# Nanobody design against adenylate cyclase Cya3

The nanobody covered a mostly helical surface of Cya3, an adenylate cyclase from Roseobacteraceae. A leucine and a methionine formed a nonpolar patch among charged side chains, with further contacts on another helical stretch and nearby loops. All structures and outcomes here came from computation rather than laboratory measurement.

Target sequence, possibly a single domain: MGWLEVYADRPAEAFGHFEHAMRLSPLDPMNFNNLVGMASAHQISGGYGASADLFLRALMERPSAFWIHRNLAPALLAAGRIDEAEVSKAALLKAYPDMTIRRYKEAMVFSPQALEGFSVYLRKLGIPEE

Starting nanobody: QVQLVESGGGLVQAGDSLRLSCAASGRTFSSYLMGWFRQAPGKERERVASIFLSSGSPDYADSVKGRFTISRDNAKRTLYLQMNTLKPEDTAVYYCAALGSSLEIYWGQGTQVTVSS

Predicted structure:
């Protein structure tokens, strides 16, 4: 339910669904996915600081989820957390050395408007277009 | 390199309180986020609480909200978990964790908390 609202660019509706799911099932493996979903919803709505913090909590819960850096790095930069963004970018490129803006857009299931918004910050971090 | 050492665990009765401490040490210590996790026998490790060191913003698993309080002392590089109104289901090994500024995670060795009825 919450992820459908994120994919449809309806972050306000998504927040309630993710928070409710986490409250009902705190030990559920899906709590990681709910953290990422809430972080993504904040990112779409321009809440970049809140987004970054939620992605960081998700990484603490599942440190091997290197793919989070695809969203964390641009969220950190958009929040003005430049040194943190560069560290996240380095982790991203270590896990995905041939990452490009094109590959990022192909791998993500966000709207074209959201993907272009995130890509602005990936481009500012120096991620190549192709 | 960061080393994390937990203390304050022990055997207590239901309804008792305990305070866990986690001392962080190393050549250079810098962390965005610290937290407590726990693992009961035969179960997966679960988040208990976490706190951002800069803002002091805490987060809690629903099972401990209102009973546990996470806090930090940045000058002493120490993380605390105040555990009130302990229940037998809180019995677990409690681990301190830190997400460093290079986004690597560090774990302590754990401290046993046993709550008898």
């Amino acid at each position: 339910m919450g992820w459908l609202e994120v994919y449809a660019d309806r972050p306000a509706e998504a927040f309630g669904h993710f928070e409710h799911a986490m409250r009902l099932s705190p030990l559920d493996p899906m709590n990681f996915n709910n953290l990422v979903g809430m972080a993504s919803a904040h990112q779409i709505s321009g809440g970049y600081g809140a987004s970054a913090d939620l992605f960081l909590r998700a990484l603490m819960e599942r440190p091997s989820a290197f793919w989070i850096h695809r969203n964390l790095a641009p969220a950190l930069l958009a929040a003005g957390r430049i040194d943190e963004a560069e560290v996240s970018k380095a982790a991203l490129l270590k896990a995905y050395p041939d990452m490009t803006i094109r590959r990022y857009k192909e791998a993500m299931v966000f709207s074209p408007q959201a993907l272009e918004g995130f890509s602005v910050y990936l481009r500012k971090l120096g991620i190549p277009e192709e | 390199q960061v080393q994390l050492v937990e203390s304050g665990g022990g055997l207590v009765q239901a309804g008792d309180s305990l305070r866990l401490s986690c001392a962080a040490s190393g050549r250079t210590f810098s962390s965005y986020l610290m937290g407590w996790f726990r693992q009961a026998p035969g179960k997966e490790r679960e988040r208990v609480a976490s706190i951002f060191l800069s803002s002091g913003s805490p987060d809690y698993a629903d099972s401990v909200k209102g009973r546990f309080t996470i806090s930090r002392d940045n000058a002493k590089r120490t993380l605390y978990l105040q555990m009130n109104t302990l229940k037998p289901e809180d019995t677990a090994v409690y681990y301190c964790a830190a997400l460093g500024s290079s986004l690597e995670i560090y774990w302590g060795q754990g401290t046993q908390v046993t709550v008898s009825s």

Numbering is sequential along each chain and follows no antibody scheme. Initially, binder L33, F52 and L99 lay against target L56, and binder L33, F37 and I105 against target M60. Binder S50 and S57 hydrogen-bonded to target R57, while framework R47 paired with target E61. Each variant was made from the current lead, meaning the best design up to that point.

## Y32Q/S50D

Relative to the starting design, Y32Q/S50D made the predicted interaction stronger, and this variant became the current lead. In CDR2, D50 replaced serine's hydrogen bond to target R57 with a salt bridge and packed against target R57 and M60. In CDR1, Q32 traded tyrosine's packing on target E84 for glancing contacts. Charge pairing plausibly helped, though neither mutation was tested alone.

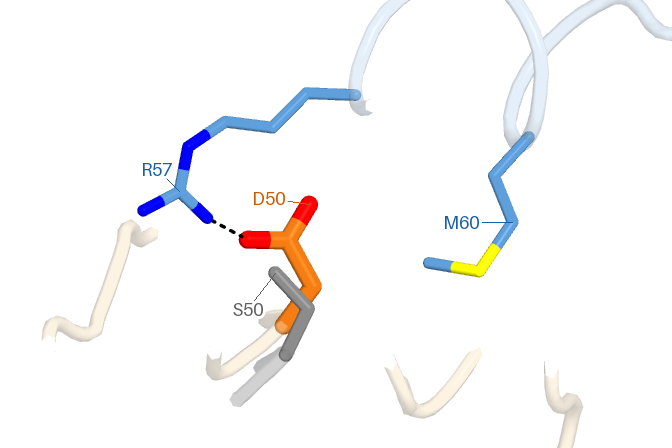
S50D beside target R57 and M60, with the old side chain gray, the new one orange and target residues blue. These views use one predicted model apiece and draw its polar contacts as dashes; the text counts only contacts that most of the models share.

## M34Y/A98L

The modelled interaction between the target and the M34Y/A98L variant suffered, and neither mutation was kept. Binder position 34 grazed target M60 before and after, L98 lost alanine's faint contact with it, and binder Q32 gained packing on target E84. These small shifts did not explain the decline.

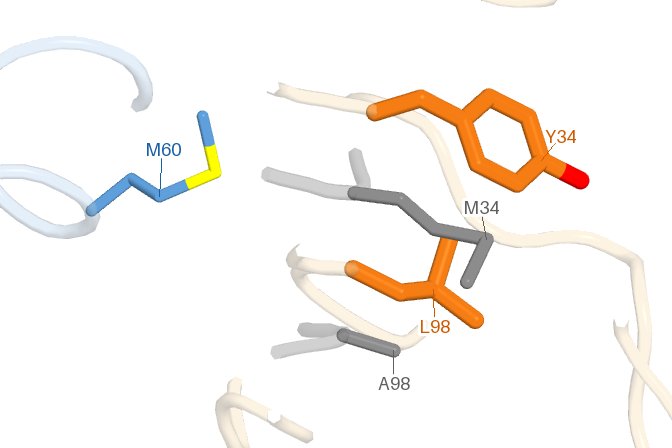
M34Y/A98L near target M60.

## G35M/A97I

The sequence containing G35M/A97I was predicted to bind far more loosely and was dropped. Both original residues had just reached target M60, and the variant could not be placed reliably. The larger side chains may have crowded the interface or the nanobody's own fold.

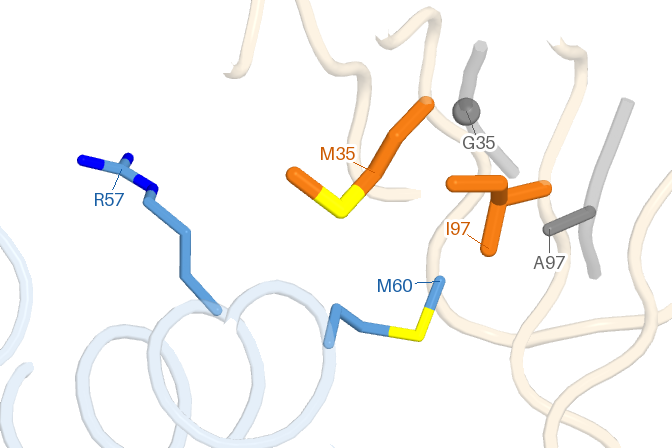
G35M/A97I near target R57 and M60.

## L33I/F52Y/S57N/S101N

Against the current lead, L33I/F52Y/S57N/S101N made the computed interaction much weaker, so the lead stood. Binder L33 and F52 had both rested on target L56 and R57, binder S57 had made a backbone hydrogen bond to that arginine, and binder S101 had skimmed target V87. No dependable pose remained. Altered branching at 33 or the added hydroxyl at 52 could have disturbed a close fit.

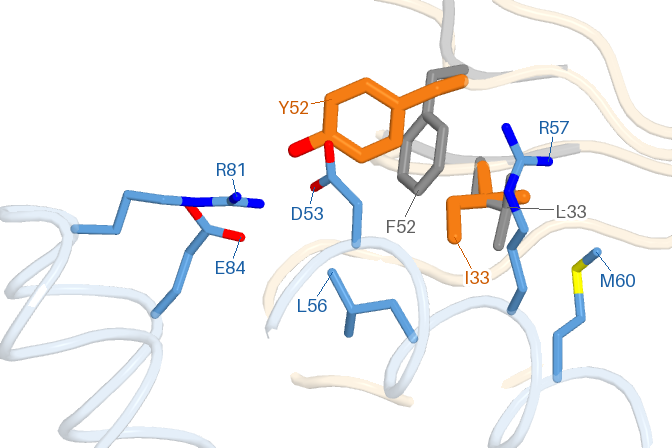
F52Y and L33I overlaid on the earlier pose, with target D53, L56, R57 and M60.

## G35R/P58S

The predicted interaction of the G35R/P58S variant deteriorated, and it was set aside. Where glycine had only brushed target M60, R35 packed against it and formed a salt bridge with target E61. Binder position 58 stayed marginal. However, binder F37 lost its packing on target M60 and E61, and binder S57 lost its backbone hydrogen bond. The new salt bridge apparently came at the expense of existing contacts.

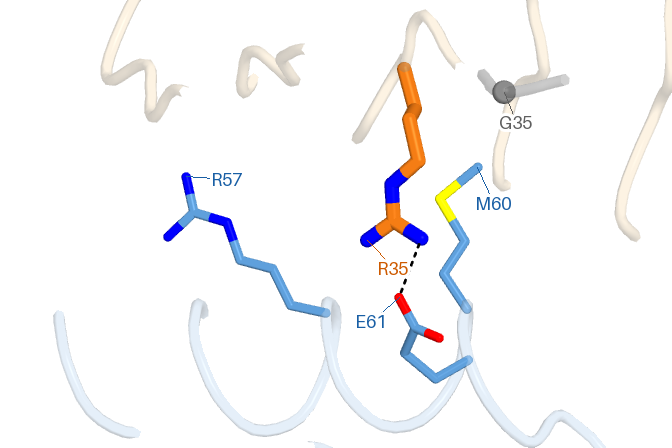
G35R with target R57, M60 and E61.

## F52R/I105W

With F52R/I105W, the nanobody was expected to bind much more loosely, leaving the current lead unchanged. Binder F52 had covered target D53, L56 and R57, and binder I105 had met target M60 and P63. The variant's placement was uncertain. Arginine may have been repelled by target R57, or tryptophan may have been too bulky.

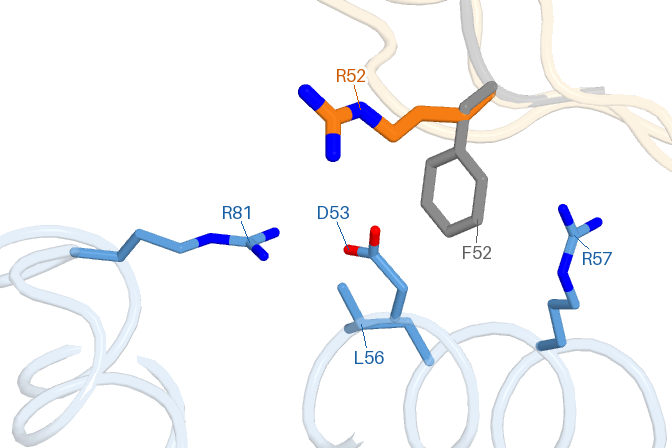
F52R overlaid on the earlier pose, with target D53, L56, R57 and R81.

## Q32K/L33M/D50Q/S101V

Compared with the current lead, Q32K/L33M/D50Q/S101V greatly weakened the modelled interaction and was discarded. No trustworthy complex emerged. Binder Q32 and S101 had made only light contacts, whereas L33 had packed on target L56, R57 and M60, and D50 had paired with that arginine. Reshaping the leucine and removing the charge were therefore the likelier causes.

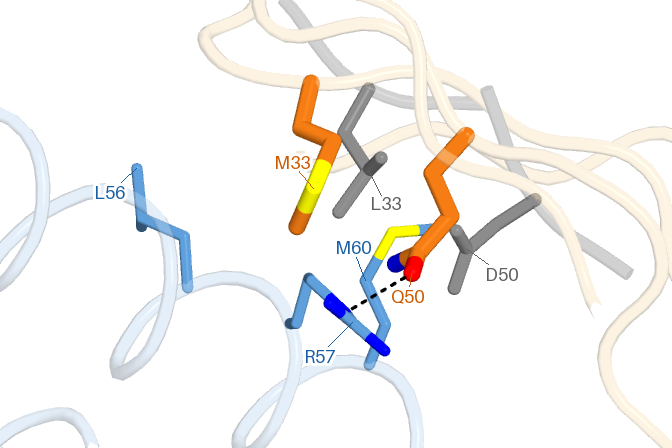
L33M and D50Q with target L56, R57 and M60.

## D50G/S57Y/L99I/L103F

The computed interaction of the D50G/S57Y/L99I/L103F variant suffered heavily, and nothing was carried forward. Binder D50 and S57 had held target R57, binder L99 had covered target L56 and M60, and binder L103 had met target V87 and S88. With polar and nonpolar contacts altered together and no reliable pose, the loss could not be assigned to one mutation.

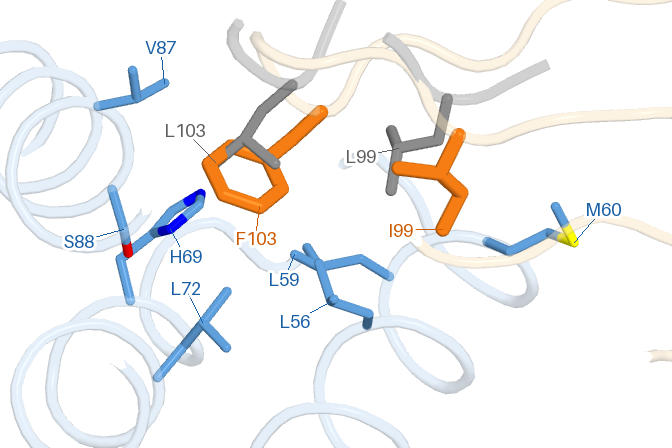
L103F and L99I with target L56, M60, H69, V87 and S88.

## S31I/P58T/S101T/I105L

The sequence containing S31I/P58T/S101T/I105L was predicted to bind more tightly and became the current lead. Binder position 31 still made no steady contact, 58 still grazed target R57, and T101 brushed target E84 as well as V87. Binder L105 kept target P63 but gave up M60, and binder L103 lost target S88. The contacts did not account for the gain.

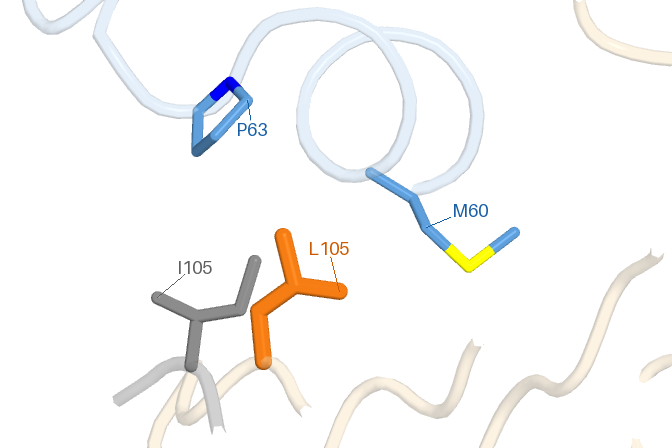
I105L beside target M60 and P63.

## M34E/S102R

Relative to the current lead, M34E/S102R made the predicted interaction neither appreciably stronger nor weaker, and it was not adopted. Binder R102 packed on target V87, which serine had only skimmed, while E34 stayed at the fringe of target M60. Both mutations may have mattered little, or their effects may have cancelled.

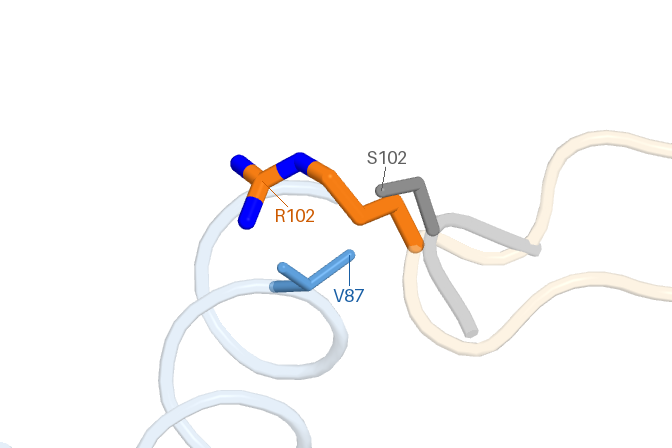
S102R beside target V87.

## Q32Y/D50R

The modelled interaction between the target and the Q32Y/D50R variant worsened sharply, so the current lead was retained. Binder Q32 had by then been hydrogen-bonding to target R81, and D50 had been paired with target R57. The variant had no convincing pose. A positive charge facing that arginine was probably unfavorable, although losing the glutamine could also have contributed.

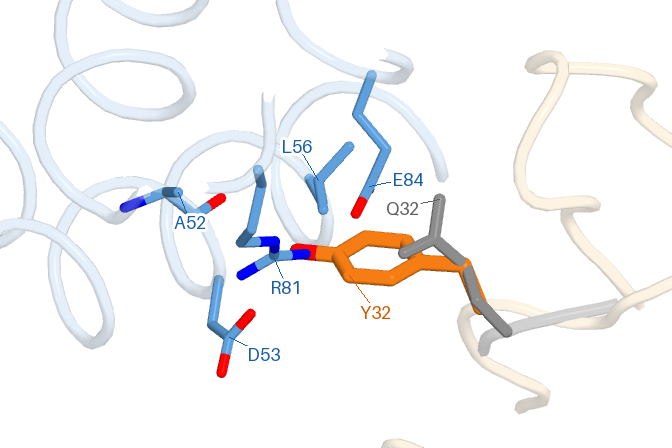
Q32Y overlaid on the earlier pose, with target L56, R81 and E84.

## Q32V/G35N/F52L/L99P

The nanobody carrying Q32V/G35N/F52L/L99P was computed to bind far more loosely and was dropped. Its position on the target was unresolved, leaving several possible causes. Valine could not reproduce glutamine's hydrogen bond to target R81, asparagine added bulk near target M60, and leucine removed the ring over target L56 and R57. Proline may also have distorted CDR3.

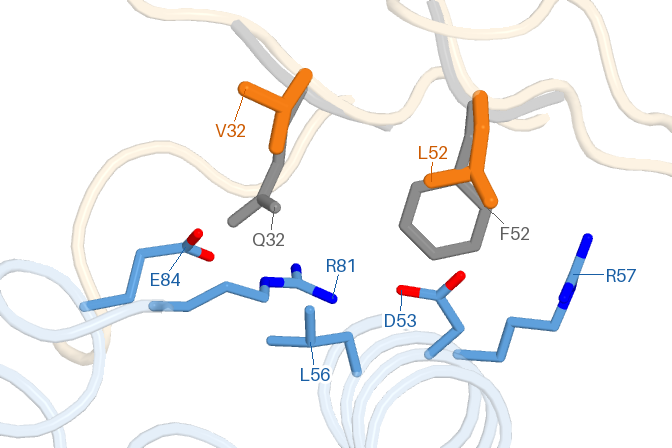
F52L and Q32V overlaid on the earlier pose, with target D53, L56, R57, R81 and E84.

## L99V/T101I

Against the current lead, L99V/T101I made the predicted interaction much weaker and was not kept. Binder V99 still met target M60 but no longer covered L56. Binder I101 lost threonine's light touch on target E84, while L103 regained target S88. Valine was plausibly too short to span the nonpolar patch, though its effect was not isolated.

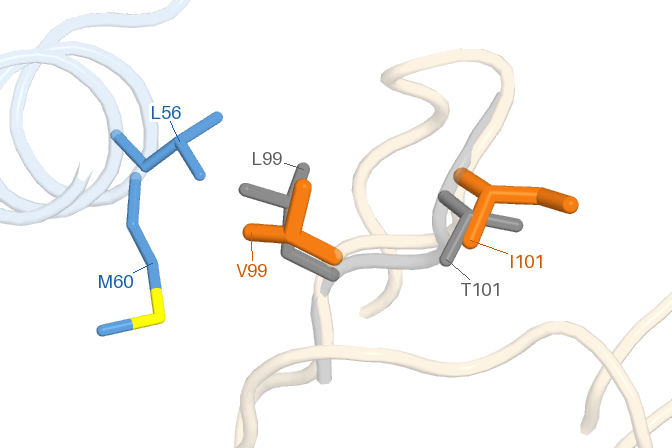
L99V/T101I with target L56 and M60.

## L33I/L105I

The computed interaction of the L33I/L105I variant suffered greatly, and the current lead stayed. Binder I33 kept target M60 but lost leucine's packing on R57. Restoring binder I105 recovered contact with target M60 alongside P63. Since both mutations only swapped isomers, side-chain shape appeared to matter beyond hydrophobicity.

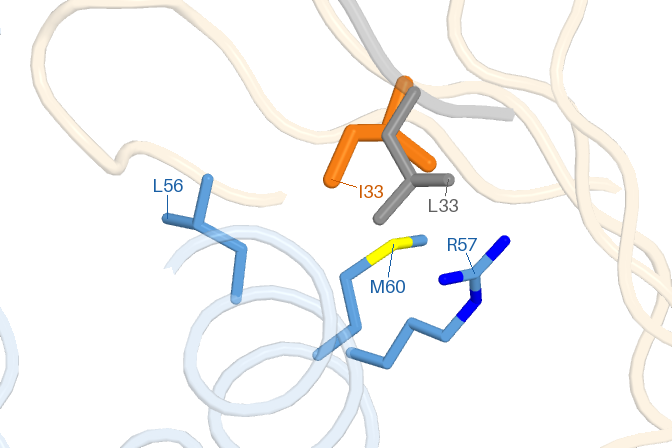
L33I with target L56, R57 and M60.

## L33E/D59G

The sequence containing L33E/D59G was expected to bind much less tightly and was set aside. Binder L33 had lain against target R57 and M60, with binder D59 also against the arginine. No credible placement was found. Burying a carboxylate beside methionine would probably be costly, and glycine left no side chain at 59 to support the contact.

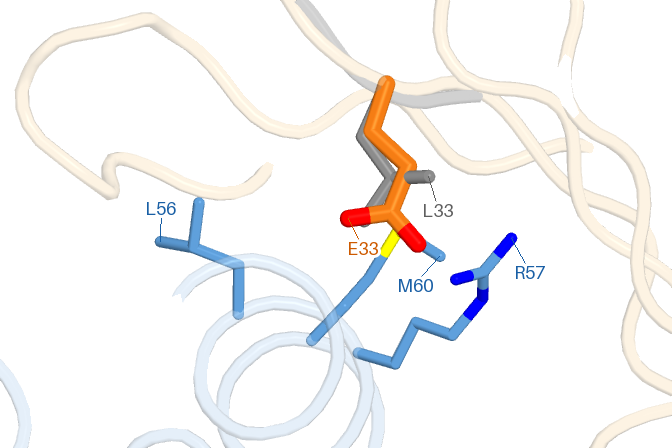
L33E overlaid on the earlier pose, with target L56, R57 and M60.

## L33I/F52L/S57E/L105F

Compared with the current lead, L33I/F52L/S57E/L105F made the modelled interaction far weaker and was discarded. Binder I33 exchanged target R57 for L56, and binder L52 lost target L56. Binder E57, replacing a serine that had grazed target R57, brought negative charge close to target D53. Binder F105 spread from target P63 onto L59 and M60, apparently too little to offset the repulsion and altered packing.

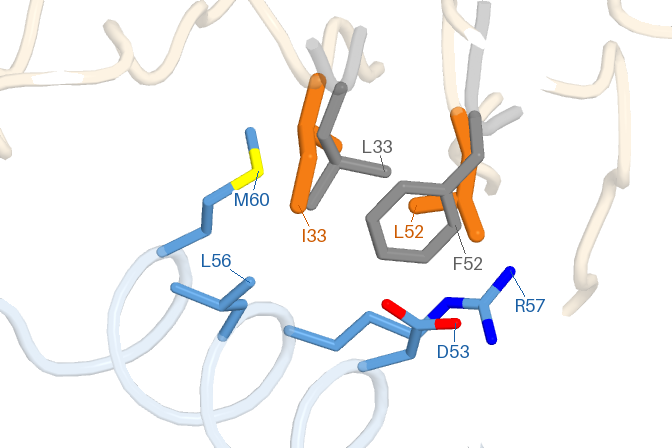
F52L and L33I with target D53, L56, R57 and M60.

## D50S/T101S

The predicted interaction of the D50S/T101S variant declined, so D50 and T101 were retained. Binder S50 returned from a salt bridge to a hydrogen bond with target R57, and binder R47 no longer sat close to that like charge. Contacts at binder position 101 were unchanged, suggesting that the lost salt bridge was the main cost.

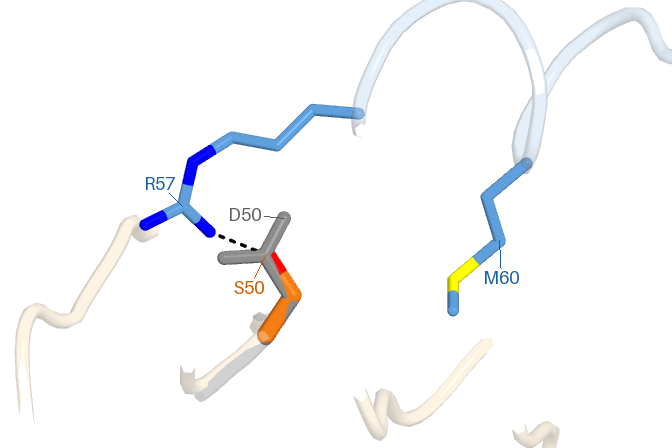
D50S beside target R57 and M60.

## G100T/S102R

With G100T/S102R, the nanobody was predicted to bind more tightly and became the current lead. Binder R102 turned a faint contact with target V87 into packing, while T100, like glycine, made no steady contact. Binder T101, L103 and L105 gained packing on target E84, S88 and M60, respectively. Threonine may have steadied CDR3, but M34E could equally have masked a benefit of S102R earlier.

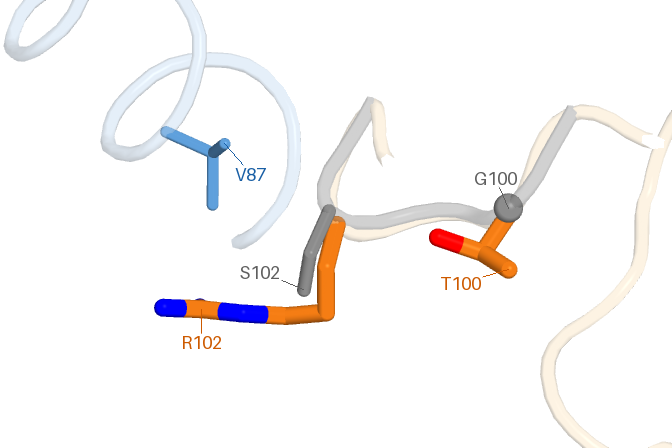
G100T/S102R near target V87.

## The resulting design

The best design overall carried S31I/Y32Q/S50D/P58T/G100T/S101T/S102R/I105L. Its interface was modelled with confidence, and its predicted binding was far stronger than that of the start.

Final sequence: QVQLVESGGGLVQAGDSLRLSCAASGRTFSIQLMGWFRQAPGKERERVADIFLSSGSTDYADSVKGRFTISRDNAKRTLYLQMNTLKPEDTAVYYCAALTTRLELYWGQGTQVTVSS

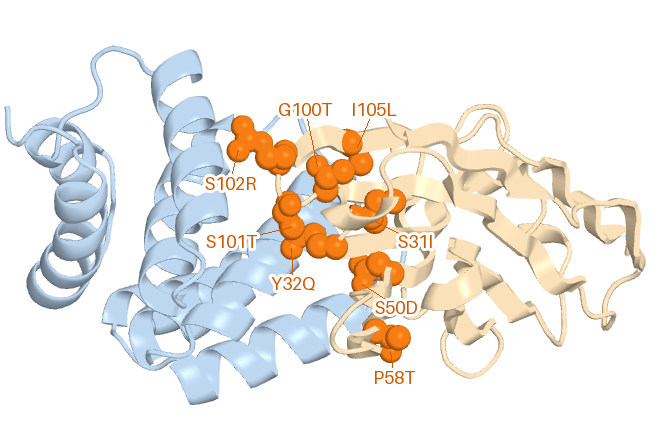
The whole final complex, with the target pale blue, the binder pale orange and side chains that differ from the start as orange spheres.

## What this surface asks of a binder

The predictions favored a closely fitted nonpolar center, with binder L33, F37, F52 and L99 covering the patch around target L56 and M60. Every variant that replaced L33, F52 or L99 fared far worse, even with similar side chains, although each carried other mutations too.

Around that center, they favored complementary polar groups: aspartate at binder 50 facing target R57, arginine at binder 47 facing target E61, and glutamine at binder 32 hydrogen-bonding to target R81 and E84. Binder F37 and R47 were never varied, so their roles rested on contacts alone. In CDR3, the preferred combination included T100 and placed T101 on target E84, R102 and L103 on target V87, and L105 on target M60 and P63.

The predictions argued against enlarging binder G35, putting β-branched residues at 33 or 99, removing or reversing the charge at 50, and placing an acid at binder 57 near target D53. Added contacts did not pay off in variants that also disturbed the central packing.